The site on this abasic site processing protein posed a problem of mixed chemistry. Its strands and loops placed aromatic rings and exposed backbone beside a number of basic side chains, so a binder had to cover nonpolar surface without stranding the polar groups around it. Nothing reported here rests on a binding experiment: every structure and every effect was computed.

The target, from Lactonifactor and possibly a single domain of the protein, had the sequence: MCGRYYIDEDMVEEILKVVRYADRKLREWKGARDVYPNQAAPVVTGREEELCGEIFVWGFPGYQGKGVIFNARQESAYEKRMFRGSMEQRRCVIPVSSFYEWDRHKNKFTFTRDGDRVMYLAGCYNSFQGEERFVILTDEANACMKPVHDRMPLVLEREEIRDWVFSREKAAVIQKRKSLDLQRVSGYYQERLPLDVR

The starting binder was a nanobody of 113 residues: QVQLQESGGGLVQPGGSLRLSCAASGTGAILLNAGWYRQAPGKERELVASIAYDDKLNYAESVEGRFTISRDNVKNTLYLQMNSLKPEDTAMYYCRDFLFESWGQGTQVTVSS

Predicted starting complex, target first:
Amino acid sequence: MCGRYYIDEDMVEEILKVVRYADRKLREWKGARDVYPNQAAPVVTGREEELCGEIFVWGFPGYQGKGVIFNARQESAYEKRMFRGSMEQRRCVIPVSSFYEWDRHKNKFTFTRDGDRVMYLAGCYNSFQGEERFVILTDEANACMKPVHDRMPLVLEREEIRDWVFSREKAAVIQKRKSLDLQRVSGYYQERLPLDVR
Amino acid sequence: QVQLQESGGGLVQPGGSLRLSCAASGTGAILLNAGWYRQAPGKERELVASIAYDDKLNYAESVEGRFTISRDNVKNTLYLQMNSLKPEDTAMYYCRDFLFESWGQGTQVTVSS
Repeated sequence: MCGRYYIDEDMVEEILKVVRYADRKLREWKGARDVYPNQAAPVVTGREEELCGEIFVWGFPGYQGKGVIFNARQESAYEKRMFRGSMEQRRCVIPVSSFYEWDRHKNKFTFTRDGDRVMYLAGCYNSFQGEERFVILTDEANACMKPVHDRMPLVLEREEIRDWVFSREKAAVIQKRKSLDLQRVSGYYQERLPLDVR
Repeated sequence: QVQLQESGGGLVQPGGSLRLSCAASGTGAILLNAGWYRQAPGKERELVASIAYDDKLNYAESVEGRFTISRDNVKNTLYLQMNSLKPEDTAMYYCRDFLFESWGQGTQVTVSS
């Protein structure tokens, strides 16, 4: 399951090609970085029938505010109280450049869409004490992902963004279709010991 | 930025037990994908036990049945319960957060023969 993804330097420019409006925080977003749970990141939402770029925090507070829940299984998200309202009324899209996953031996792999600079992940959001937060939906791993992990993010085509955000019925169709292909980029495994602590 | 601090190492007799702790601090959610490594003198560092975000566990064959990894997501602490210790378990034990790619400083475990 994805717990870290990468946003390159040009992400804001790419988001602006997709959305009608972008808030100030998004327009001021700068620099390439990895994104981790509990960190702020760009999202695409729907406001008054237009796509909007915003900055939300990755992860819902866990039970009794303890821990963080940063993914939801798309197969059961409508059945879980934590996600049901968000799935019904507050779907969003998470633009990423790539994401990472570790296999059982803790080798690290990077995943992209072939030929695309931006990959769009399905998500949903909610507000917690005035703070907007999102989770990324997961799907059963396809053939590319299966050697690494049994789950993958639910990946959208760019043409599916409006359908996902604005139409529950079309979102349900997207959830049932065959998972999109990914490209596994050969990342080298680097197990660096902290030698400077000797 | 994530900082990891191990504790709970020490000297024990064969057949004894120790419980290692790794306290994590820093920004974001931490220890979601984490593990324990060990390094004996003259040997390479090896993965001993790991726990994934979905609580799936993995153990090295040499420790399975004797060691138990667990975590407390509220306290941001990773544990290694080590039972039935053997001289071969003597090593420096390191905590690893795979997501942040962070290491702790290590805690020494010595099992006297």

Residues were numbered sequentially along each chain, not by an antibody convention. In the starting model, the binder's Leu32 in CDR1 and Tyr53 in CDR2 both lay against the target's Phe70. In CDR3, Phe98 and Leu99 rested on the target's Trp102, and Glu101 paired with its Arg4 and Lys108. Each round introduced mutations into the incumbent, the best design up to that point, and was judged against it.

The first round, Y53W+F98A, was predicted to destabilize the complex severely. The binder's Tyr53 had packed against the target's Phe70 and Met1 and hydrogen-bonded to the Met1 backbone, while its Phe98 had covered Trp102 and Lys106. The variant could not be placed reliably. Enlarging one ring and deleting the other may both have been costly.

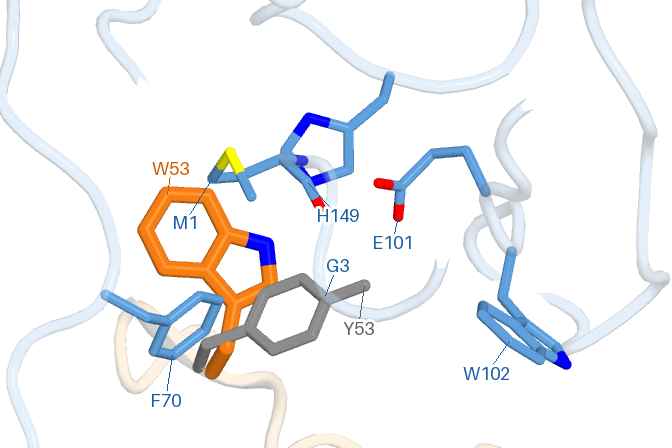
Y53W laid onto the earlier pose near the target's Met1, Phe70 and His149, with the old side chain gray, the new one orange and target residues blue. Throughout, dashed lines are the polar contacts of just the one model drawn; the discussion ignores those that don't recur across predictions.

With G28N+F100R, predicted binding was improved. Gly28 in CDR1 had only grazed the target's Pro37 and Asn38, whereas Asn28 formed hydrogen bonds to the Pro37 backbone and to Asn38. In CDR3, Arg100 lay against the target's Tyr36 as the phenylalanine had. The added polar contacts plausibly outweighed the loss of packing by the binder's Ala29 and Leu99 on Pro37, although neither mutation was tested alone. This variant became the incumbent.

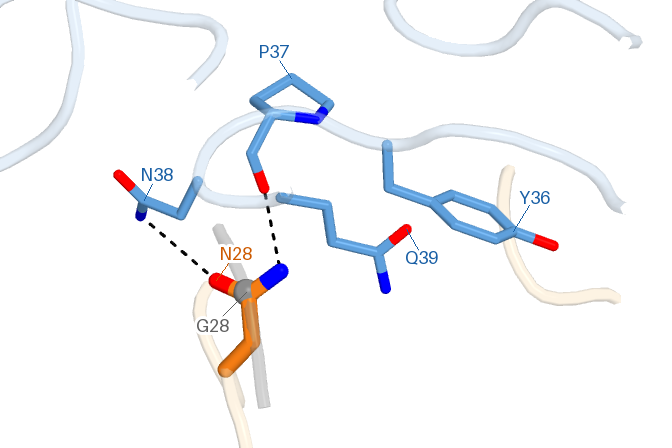
G28N beside the target's Tyr36, Pro37, Asn38 and Gln39.

R96K+L99D brought a large predicted loss. In CDR3, Lys96 failed to keep the salt bridge that arginine had made with the target's Glu191. Asp99 retained the backbone hydrogen bond to the target's Arg4 but no longer packed on Trp102, and a carboxylate was probably a poor partner for that indole face. The binder also shifted, losing the hydrogen bond from its Asn33 to the target's Lys106.

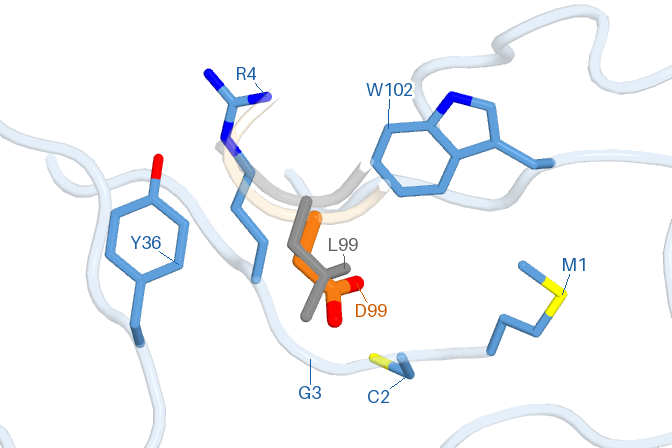
L99D with the target's Gly3, Arg4, Tyr36 and Trp102.

Predicted binding was sharply reduced by L32K+L99F. The binder's Leu32 had fitted against the target's Pro37, Val68 and Phe70, but Lys32 merely brushed the latter two, suggesting that a flexible, charged chain suited this nonpolar patch badly. Phe99 kept the target's Trp102 and exchanged Tyr36 for Phe70. In the altered pose, the binder's Asp54 approached the like-charged Asp150 of the target.

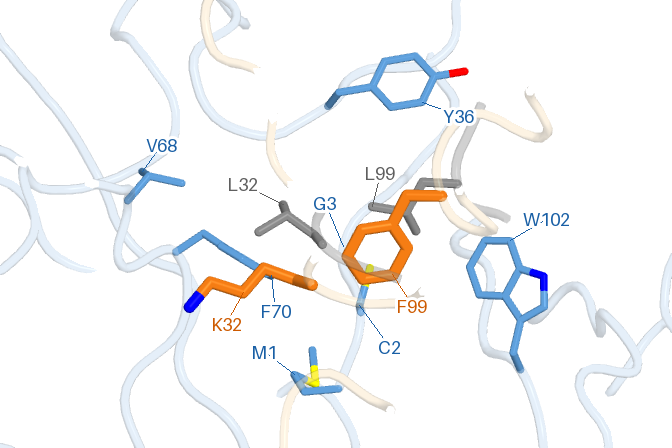
L99F and L32K among the target's Tyr36, Val68, Phe70 and Trp102.

Y53F+F98H was predicted to destabilize the complex greatly. The binder's Phe53 still lay on the target's Phe70 and also touched Met1, so its packing offered no obvious explanation. His98 kept the target's Lys106 but lost Trp102, which suggested that the smaller, more polar imidazole was an inadequate substitute for a phenyl ring.

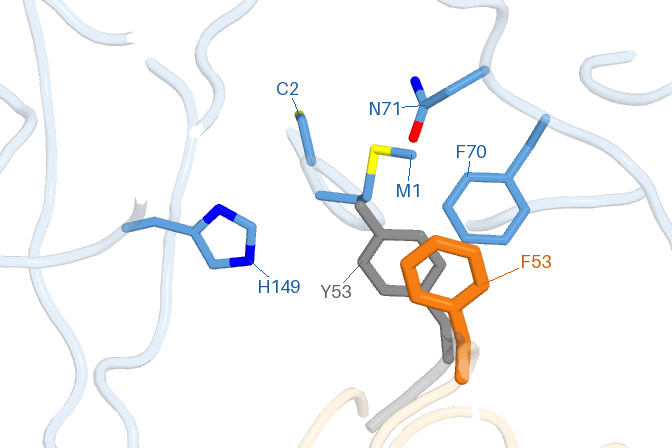
Y53F near the target's Met1, Phe70 and His149.

For Y53E+N58L, the predicted loss was large, and no dependable binding mode emerged. The binder's Tyr53 had rested on the target's Phe70, while its Asn58, also in CDR2, had only skimmed Arg104. Replacing a packed ring with a carboxylate seemed the likelier cause, but the two effects could not be separated.

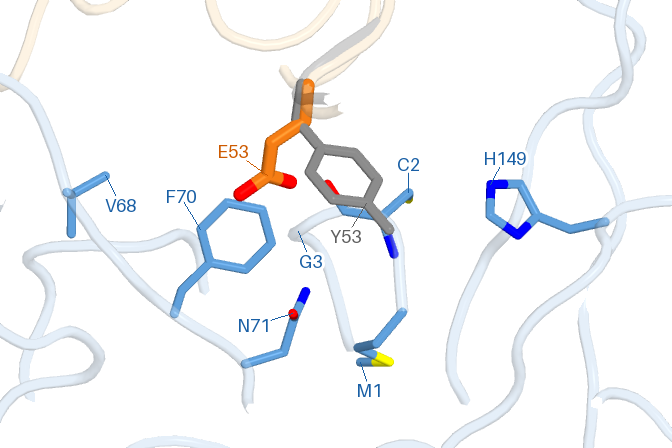
Y53E laid onto the earlier pose, with the target's Met1, Val68, Phe70 and His149.

L32Q+F98L reduced predicted binding drastically, leaving the position of the nanobody uncertain. Glutamine put an amide where leucine had met the target's Pro37, Val68 and Phe70, and leucine replaced the ring that had covered its Trp102 and Lys106. Both packing sites may have been weakened at once.

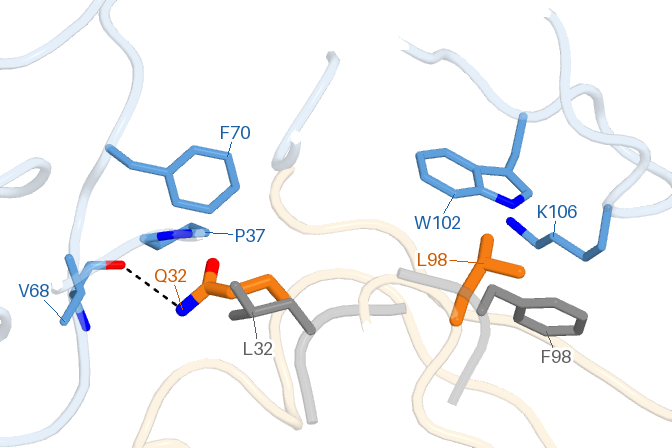
L32Q and F98L with the target's Pro37, Val68, Phe70, Trp102 and Lys106.

A large predicted loss followed N58G+E101D. The binder's Glu101 had formed salt bridges with the target's Arg4 and Lys108, whereas Asp101 held no stable contact, nor did Gly58. Since the charge was conserved, the carboxylate probably needed the extra methylene of glutamate to reach its partners. The pose moved as well, and the binder's Asn33 and Ser50 parted from the target's Lys106.

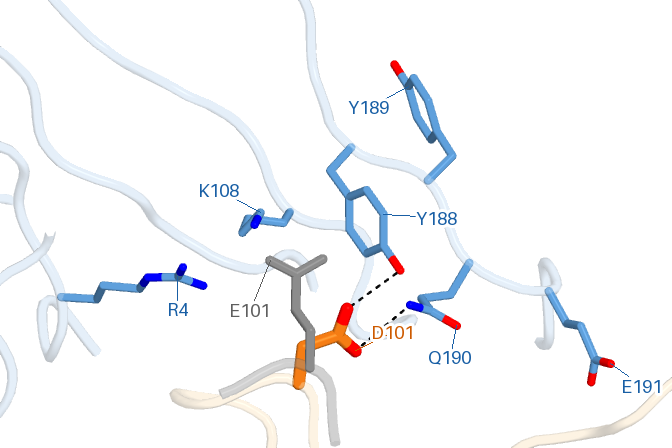
E101D with the target's Arg4, Lys108 and Glu191.

Y53H+F98Q was predicted to destabilize the complex. The binder's His53 preserved the contact with the target's Phe70, but Gln98 touched only Lys106, giving up Trp102 as histidine had done earlier. The binder's Asn33 also lost its hydrogen bond to Lys106, so the cost may have spread beyond the mutated positions.

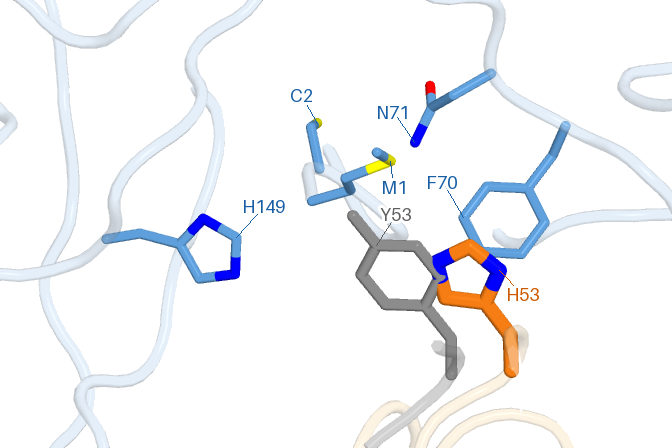
Y53H beside the target's Met1, Phe70 and His149.

L32Y+A52E produced a predicted gain. The binder's Tyr32 kept the packing on the target's Pro37 and Phe70 and added a hydrogen bond to the Val68 backbone. In CDR2, where Ala52 had scarcely reached the target's Lys106, Glu52 formed a salt bridge with it and a hydrogen bond to His149. The pose adjusted, bringing the binder's Tyr53 against Ile69 and the Phe70 backbone while its Asn28 lost the bond to Pro37. Either mutation could have driven the gain, and both entered the incumbent.

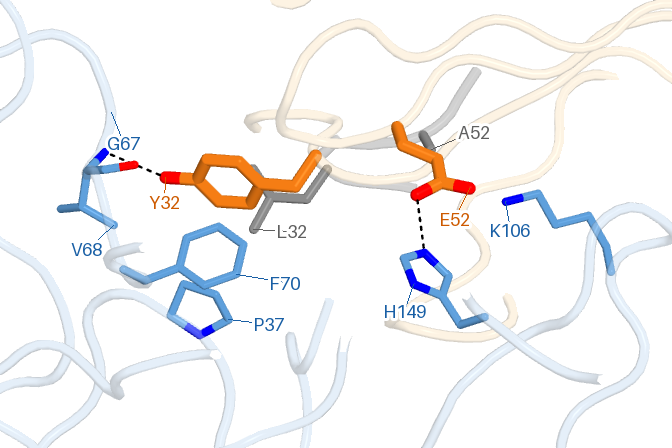
L32Y and A52E with the target's Pro37, Val68, Phe70, Lys106 and His149.

A29S+I30T, both in CDR1, was predicted to stabilize the complex. Ser29, like the alanine, made no persistent contact, and Thr30 lay against the target's Gly67 as isoleucine had. The binder's Asn28 recovered its hydrogen bond to the Pro37 backbone but lost the one to Asn38. The contacts thus did not account for the improvement. Both mutations were carried forward.

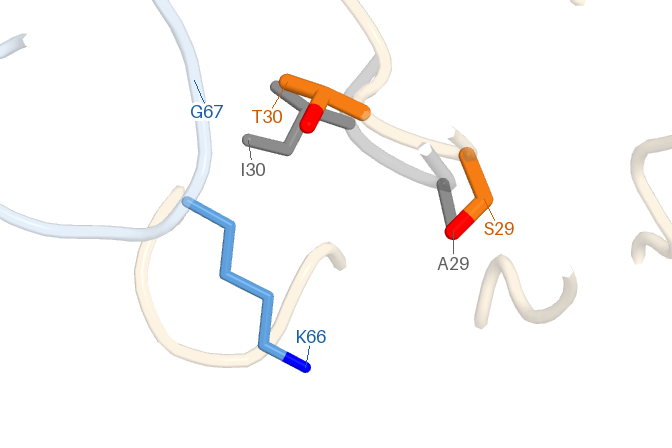
I30T and A29S near the target's Lys66 and Gly67.

Predicted binding was greatly reduced by Y53N+E101N. The binder's Asn53 still touched the target's Phe70, but neutral Asn101 abandoned the salt bridges to Arg4 and Lys108 and lay against Glu191 instead. The shifted pose gained other contacts, including a salt bridge from the binder's Arg96 to Glu191, which apparently did not compensate.

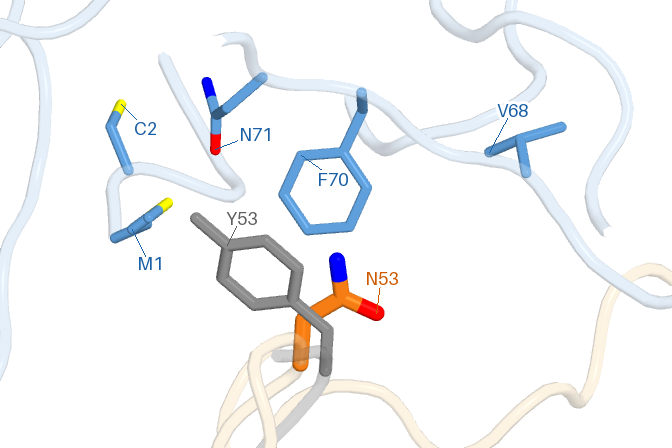
Y53N with the target's Met1, Val68, Phe70 and Asn71.

N28R+Y32R gave a large predicted loss, with no credible placement of the binder. Asn28 had hydrogen-bonded to the backbone of the target's Pro37, and Tyr32 to that of Val68 while packing on Pro37, Gly67 and Phe70. Long cationic side chains probably could not reproduce this close fit, consistent with the earlier result for lysine at position 32.

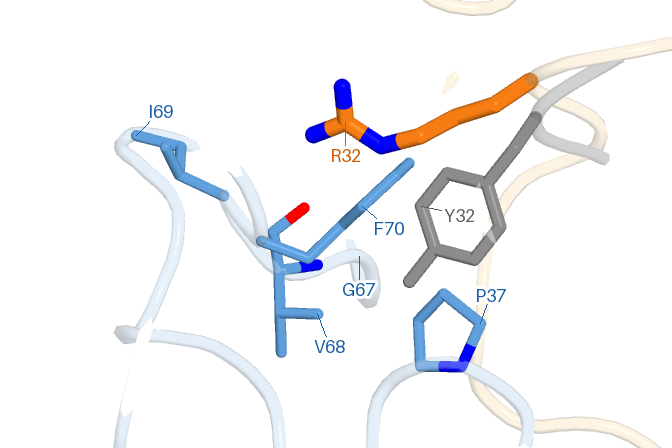
Y32R laid onto the earlier pose, beside the target's Pro37, Gly67, Val68 and Phe70.

Y53L+L99W was predicted to destabilize the complex substantially. The binder's Leu53 packed on the target's Met1 and Phe70, and Trp99 kept the contacts of leucine while also reaching Phe70. The binder nevertheless moved, separating its Thr30 from the target's Gly67 and breaking the hydrogen bond from its Glu52 to His149. The additional local packing may have come at the expense of the overall fit.

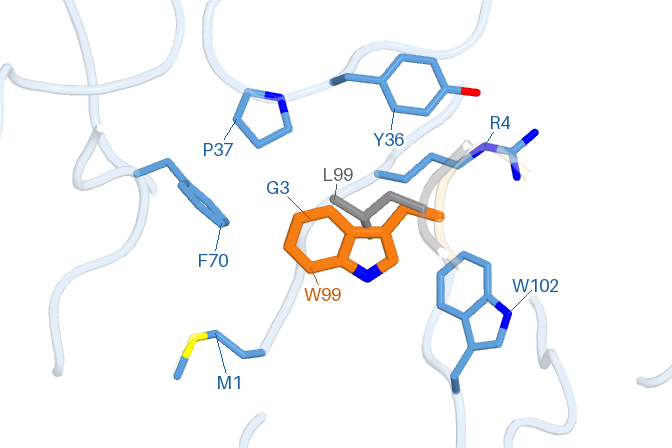
L99W among the target's Gly3, Arg4, Phe70 and Trp102.

With F98Y+L99Y, predicted binding was essentially unchanged. The binder's Tyr98 covered the target's Trp102 and Lys106 as phenylalanine had. Tyr99 kept the existing contacts, added packing on Tyr36 and Phe70, and hydrogen-bonded to the Met1 backbone. A ring could therefore be accommodated at position 99, but the richer contacts brought no net advantage, and the incumbent was retained.

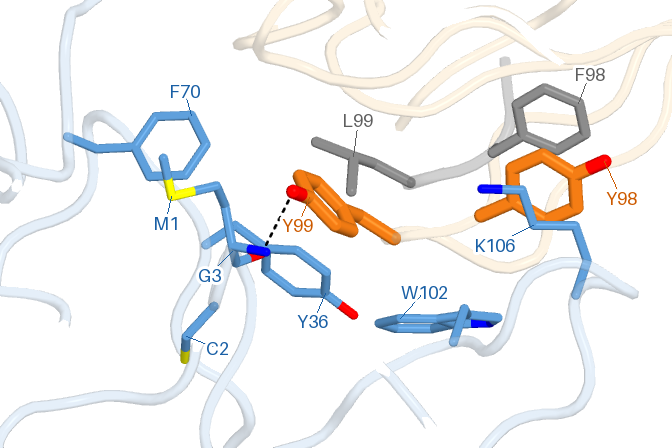
L99Y and F98Y with the target's Met1, Tyr36, Phe70, Trp102 and Lys106.

F98H+E101R caused a severe predicted loss, and the complex could not be modelled with confidence. Arginine put a positive charge where glutamate had paired with the target's Arg4 and Lys108, presumably turning attraction into repulsion. Histidine at position 98 had already failed to hold the target's Trp102 in an earlier round and may have contributed.

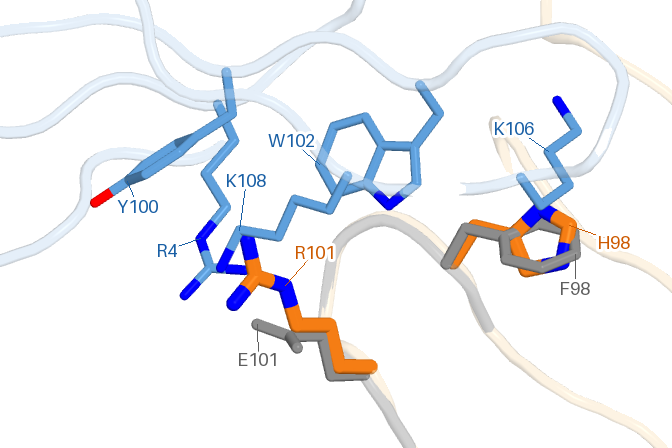
E101R and F98H laid onto the earlier pose, near the target's Arg4, Trp102, Lys106 and Lys108.

Y32M+Y53V reduced predicted binding by a wide margin. The binder's Met32 still packed on the target's Pro37 and Phe70, but lost Gly67 and the hydrogen bond to the Val68 backbone. Val53 remained against Phe70. As the pose changed, the binder's Asn58 lost its bond to the backbone of the target's Arg104. The two tyrosines may have helped to set the binder's orientation.

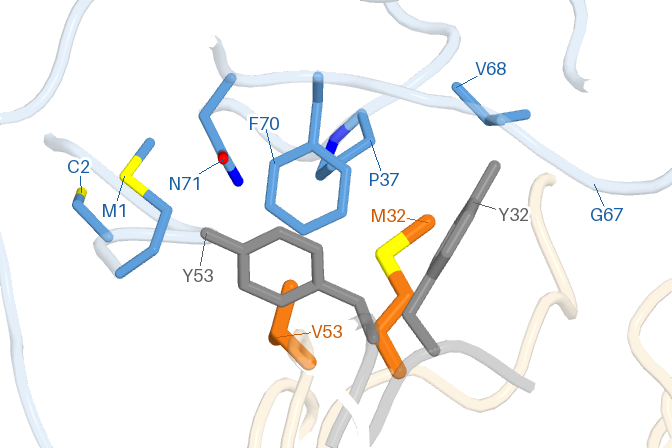
Y32M and Y53V with the target's Pro37, Gly67, Val68 and Phe70.

For N28H+Y53F, the result was a predicted loss. The binder's His28 packed on and hydrogen-bonded to the target's Asn38 in place of the bond to the Pro37 backbone, while Phe53 lay against Ile69 and Phe70. Neither that exchange nor the missing tyrosine hydroxyl could be singled out as the cause, and the incumbent stood.

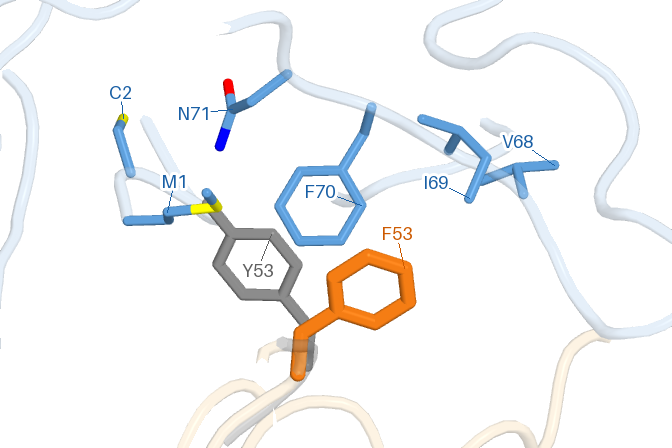
Y53F beside the target's Val68, Ile69 and Phe70.

The best design overall carried G28N+A29S+I30T+L32Y+A52E+F100R. Its predicted binding was greatly improved over the start, and its interface was modelled with confidence.

Its sequence was: QVQLQESGGGLVQPGGSLRLSCAASGTNSTLYNAGWYRQAPGKERELVASIEYDDKLNYAESVEGRFTISRDNVKNTLYLQMNSLKPEDTAMYYCRDFLRESWGQGTQVTVSS

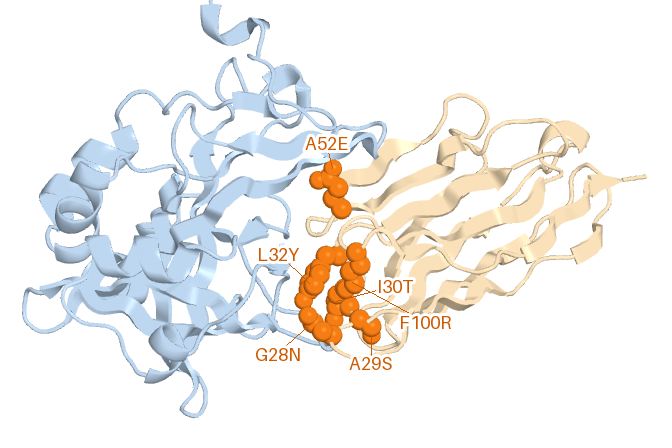
The final complex, with the target pale blue, the binder pale orange and side chains that differ from the start shown as orange spheres.

Taken together, the predictions favored a binder that packed against the target's Phe70 and Trp102 and met the nearby basic residues with carboxylates, although paired mutations left each individual assignment an inference. In CDR3, they favored phenylalanine or tyrosine at position 98, leucine at 99 (with tyrosine tolerated alongside Tyr98), and glutamate at 101 to reach the target's Arg4 and Lys108. In CDR2, they favored glutamate at 52, facing the target's Lys106 and His149, and tyrosine at 53, where every replacement came with a predicted loss even when contact with Phe70 survived. In CDR1, they favored asparagine at 28 and tyrosine at 32, which hydrogen-bonded to the target's backbone at Pro37 and Val68. The binder's Ser29, Thr30 and Arg100 were carried along without a clear role in the gains. The changes to avoid, on these predictions, were a positive charge at 32, a small or non-aromatic residue or histidine at 98, an acid at 99, and any shortening, neutralization or charge reversal at 101.